Design review of a minibinder against a RelE/ParE family toxin

The target was a type II toxin-antitoxin system RelE/ParE family toxin from Flavobacterium.

Target sequence: MKKKGYTLEIKEEARLDIFESYYYYSELNKDLGIRFLKYIESTITDITVNPEHYQIKRSPYREAIVSKFPFVVVYQFTGNAIIVFSVFNTWRNPSKKPL

Starting binder: QQENGGETEEERRRRRRLDREADRLSRRVVRLLDQRGASSSPSERDFLLDEAWDALQRRWRARAEAASL

All structures and outcomes described here were computed predictions, unverified by experiment.

Trial 1 took the starting binder as its template and changed E to D at position 3, W to R at position 60 and R to F at position 63. E3 had no lasting contact, while in helix 2, W60 lay against target I10, I18, I40, E41 and I44, and R63 paired with E41. The predicted verdict was a large loss. The variant had no reliable placement, plausibly because arginine brought charge into a mostly hydrophobic patch.

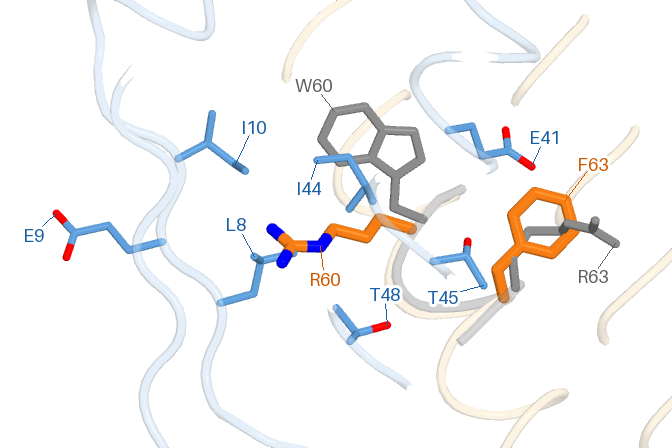
W to R at position 60 and R to F at position 63 on the template's pose, old side chains gray and new orange, near target I10, E41 and I44 in blue. These views use one predicted model apiece and draw its polar contacts as dashes; the text follows the consensus of the predictions, so the two can differ.

Trial 2 changed S to F at position 26, a helix 1 site without steady target contact. By the model's reckoning, this variant was a stronger binder, and it became the template. The ring settled against target I34, L37 and K38, probably burying enough nonpolar surface to outweigh losses elsewhere, including binder D50's salt bridge to target R15.

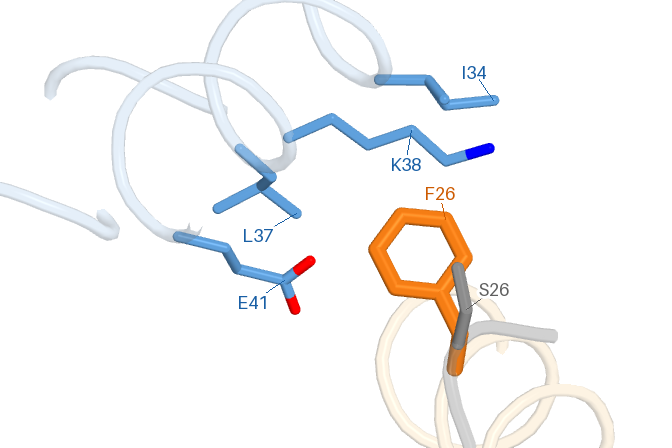
S to F at position 26, near target I34, L37 and K38.

Trial 3 changed F to L at position 26, A to F at position 52 and R to Y at position 63. F26 covered the target's I34 patch, A52 grazed target F19, and R63 paired with target E41. The variant may well have bound far less tightly than the template. Its placement was uncertain, leaving the cause unresolved.

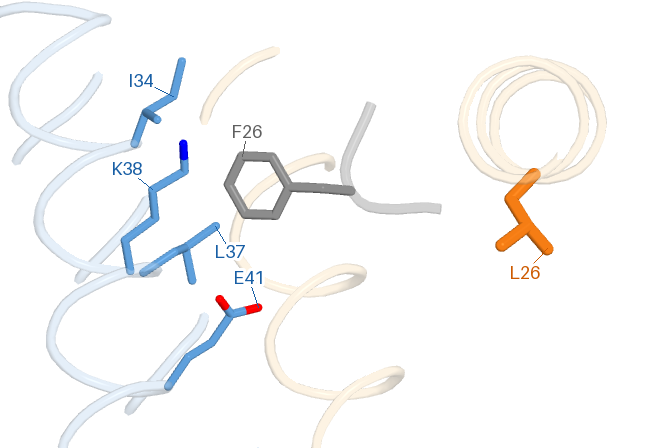
F to L at position 26 on the template's pose, near target I34, L37 and K38.

Trial 4 changed L to V at position 33, W to F at position 53 and S to T at position 68. L33 met target F19, Y22 and Y23, W53 met target I10, R15, I18 and F19, and S68 was free. The computed verdict was a large loss. No dependable complex emerged, perhaps because two central side chains shrank together.

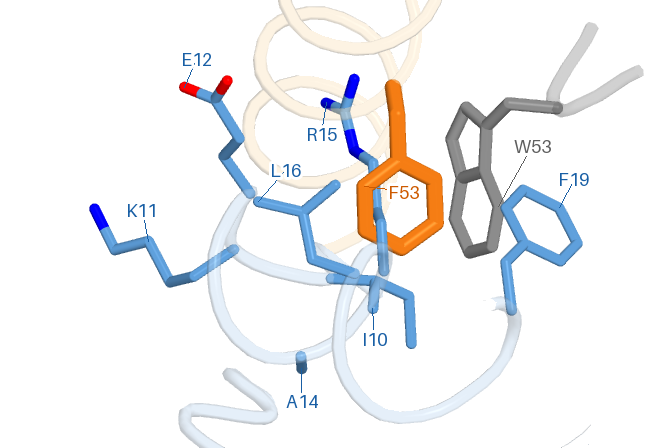
W to F at position 53 on the template's pose, near target I10, R15 and F19.

Trial 5 changed only W to R at position 53, replacing the helix 2 ring that lay across target I10, R15, I18 and F19. The model rated this a far weaker binder. Arginine formed a salt bridge with target E12 but left both isoleucines and sat near the positive R15. Lost packing and repulsion probably outweighed the new pairing.

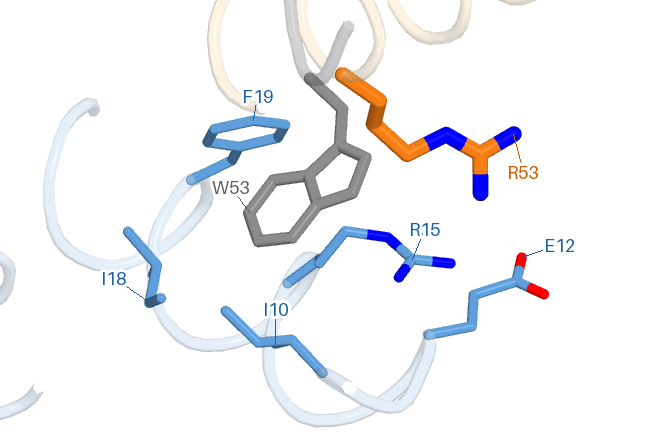
W to R at position 53, near target E12, R15 and F19.

Trial 6 changed F to A at position 26, L to G at position 33 and W to Y at position 60. These had covered the target's I34, F19 and I44 patches, respectively. Binding was predicted to be far looser. The model could not position the variant reliably. Stripping two hydrophobic side chains from helix 1 was a plausible cause, though no mutation was isolated.

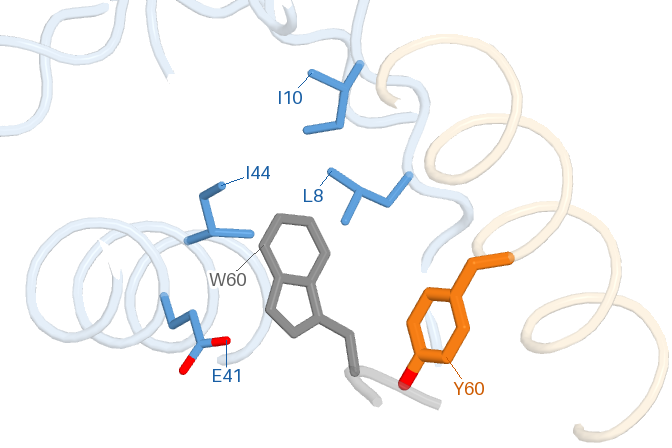
W to Y at position 60 on the template's pose, near target I10, E41 and I44.

Trial 7 changed F to Y at position 26, adding a hydroxyl to the ring against target I34, L37 and K38. The predicted verdict was a large loss. Tyrosine kept those contacts and hydrogen bonded to the I34 backbone, so the contacts did not explain the result.

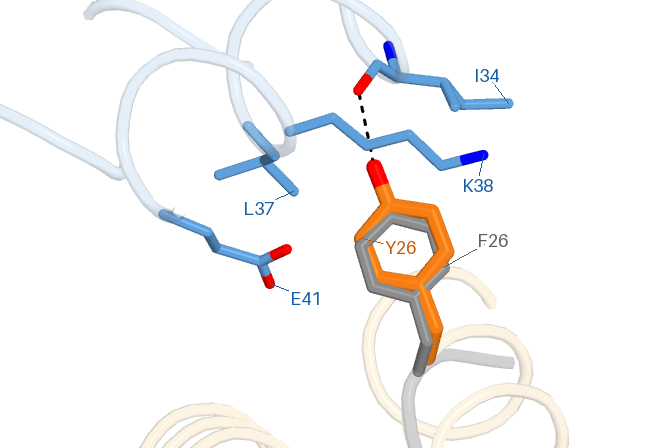
F to Y at position 26, near target I34, L37 and K38.

Trial 8 changed F to I at position 26, V to I at position 30 and R to M at position 59. F26 covered the target's I34 patch, V30 brushed target Y22, K30 and I34, and R59 paired with target E41. By the model's reckoning, binding was far weaker. Binder I30 met target I34, but I26 only skimmed the surface and M59 could form no salt bridge. Either deficit could have contributed.

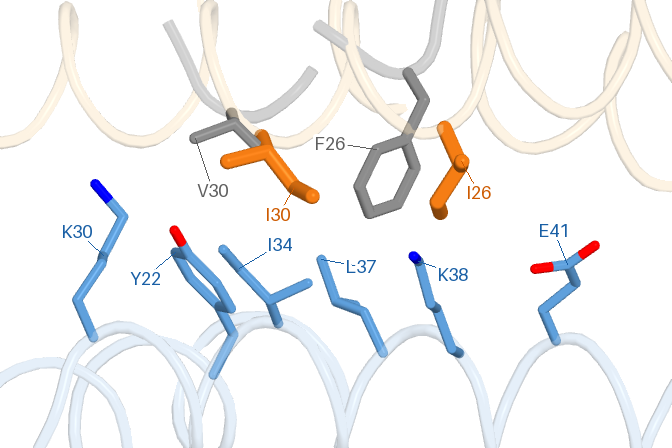
F to I at position 26 and V to I at position 30, near target Y22, I34 and L37.

Trial 9 changed V to W at position 30, D to W at position 34 and R to W at position 36, all in helix 1. V30 made only light contacts, D34 paired with target K30, and R36 leaned on target Y23. This variant may well have bound much less tightly. Each tryptophan reached the target, but the salt bridge vanished and binder L33 lost its hold on Y23, suggesting that the bulk disturbed the fit.

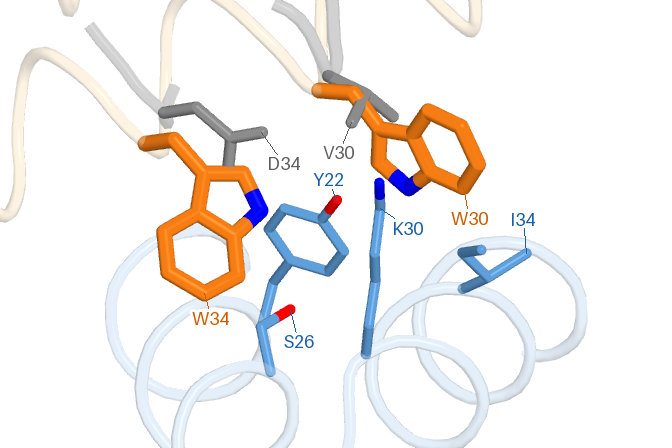
V to W at position 30 and D to W at position 34, near target Y22, S26 and K30.

Trial 10 changed W to G at position 60, removing a ring that touched target I10 and I44 and hydrogen bonded to E41. The computed verdict was a large loss. Glycine made no lasting contact, which suggested that this patch needed covering.

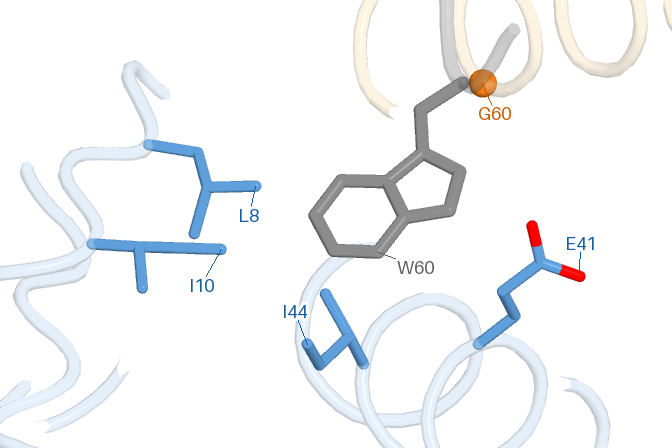
W to G at position 60, near target I10, E41 and I44.

Trial 11 changed W to N at position 60, facing the same target residues. The model judged this a far weaker binder. It found no trustworthy placement, probably because asparagine was too short and polar to replace an aromatic ring.

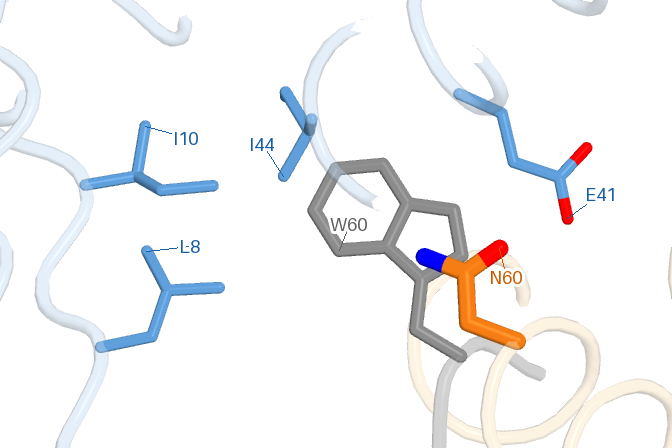
W to N at position 60, near target I10, E41 and I44.

Trial 12 changed F to L at position 26, D to P at position 34 and R to K at position 63. Their target partners had been the I34 patch, K30 and E41, respectively. The variant was expected to bind far less tightly. Its position was unresolved, and proline may have distorted helix 1, although the mutations could not be separated.

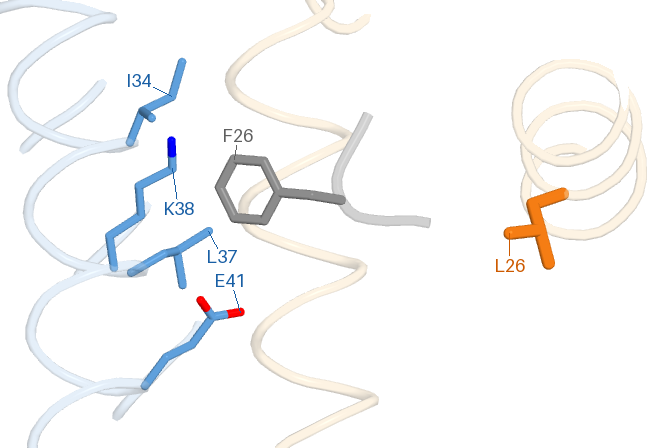
F to L at position 26 on the template's pose, near target I34, L37 and K38.

Trial 13 changed R to F at position 59, where arginine lay against target E41 in a salt bridge. The predicted verdict was a large loss. Phenylalanine still touched E41, but the bridge and binder W60's hydrogen bond disappeared, suggesting that this carboxylate needed polar partners.

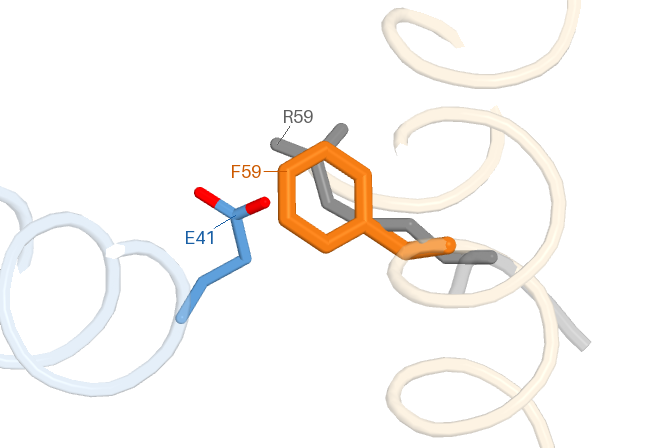
R to F at position 59, beside target E41.

Trial 14 changed Q to N at position 1, R to A at position 36 and Q to M at position 57. Only R36 had a steady contact, with target Y23. By the model's reckoning, this was a stronger binder, and all three mutations entered the template. A36 merely brushed Y23, M57 grazed target I10, and binder D34 gained a hydrogen bond to target Y22. These small shifts did not clearly explain the gain.

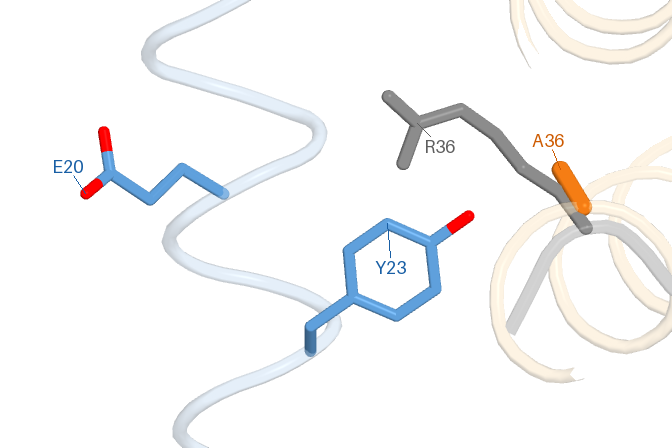
R to A at position 36, near target E20 and Y23.

Trial 15 changed L to Y at position 33, D to W at position 34 and M to R at position 57. L33 met target F19, Y22 and Y23, D34 bonded to target Y22 and K30, and M57 grazed target I10. The variant may well have bound about as tightly as the template, which was retained. Y33 reached target L37 and W34 met target Y23, S26 and E27, perhaps offsetting lost polar bonds and reduced packing by binder W53.

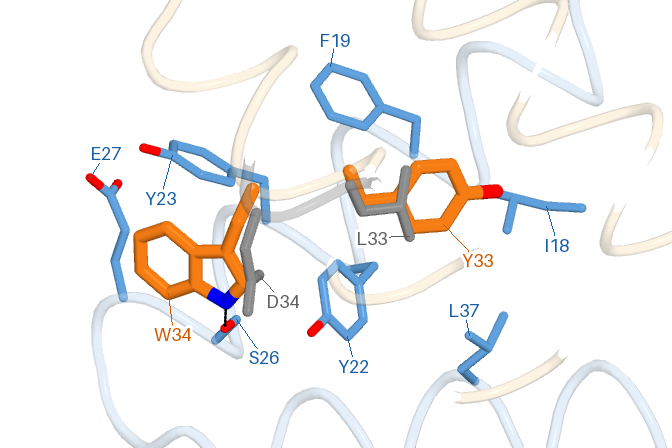
L to Y at position 33 and D to W at position 34, near target F19, Y22 and Y23.

Trial 16 changed A to G at position 22, W to Y at position 60 and S to G at position 68. Only W60 had steady contacts, with target I10, E41 and I44. The computed verdict was a gain, and all three mutations were kept. Y60 still covered E41 and I44, while binder M57 settled against I10 and binder L69 reached target V49. A smaller ring and a more flexible tail may have allowed this, but neither was tested alone.

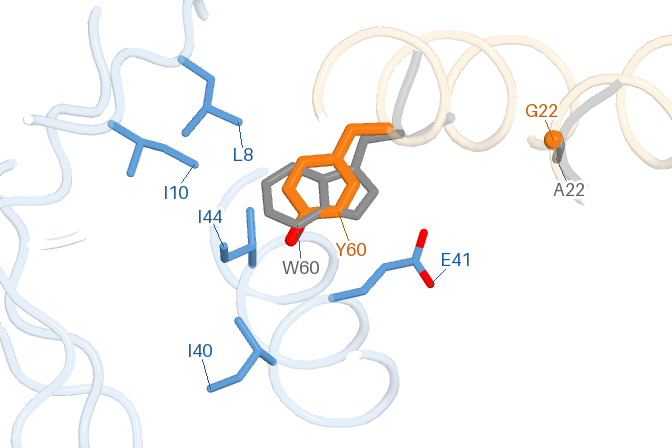
W to Y at position 60 and A to G at position 22, with target I10, E41 and I44.

The trial 16 design was the best overall, predicted to bind far better than the start, with a confidently modelled interface.

Final binder: NQENGGETEEERRRRRRLDREGDRLFRRVVRLLDQAGASSSPSERDFLLDEAWDALMRRYRARAEAAGL

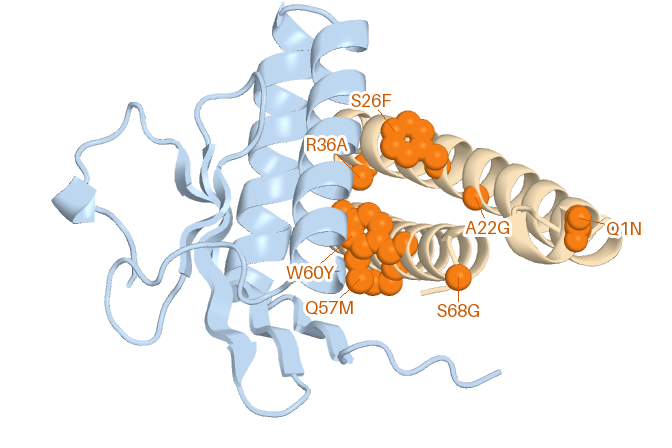
The final complex, with the target pale blue, the binder pale orange and side chains differing from the start as orange spheres.

Overall, the predictions favored hydrophobic cover at four binder positions: phenylalanine at 26 against target I34, L37 and K38; leucine at 33 against target F19, Y22 and Y23, with tyrosine tolerated in one combination; tryptophan at 53 across target I10, R15, I18 and F19; and tyrosine or tryptophan at 60 against target E41 and I44. Binder L49, A52, M57 and L69 extended this packing. Polar support came from binder R59 and R63 pairing with target E41, and from binder D34 bonding to target Y22 and K30.

The predictions disfavored tyrosine at 26, arginine at 53, phenylalanine at 59, and glycine or asparagine at 60. Smaller aliphatic residues at 26, proline at 34 and clustered tryptophans in helix 1 also looked worth avoiding, though that evidence came only from combined mutations.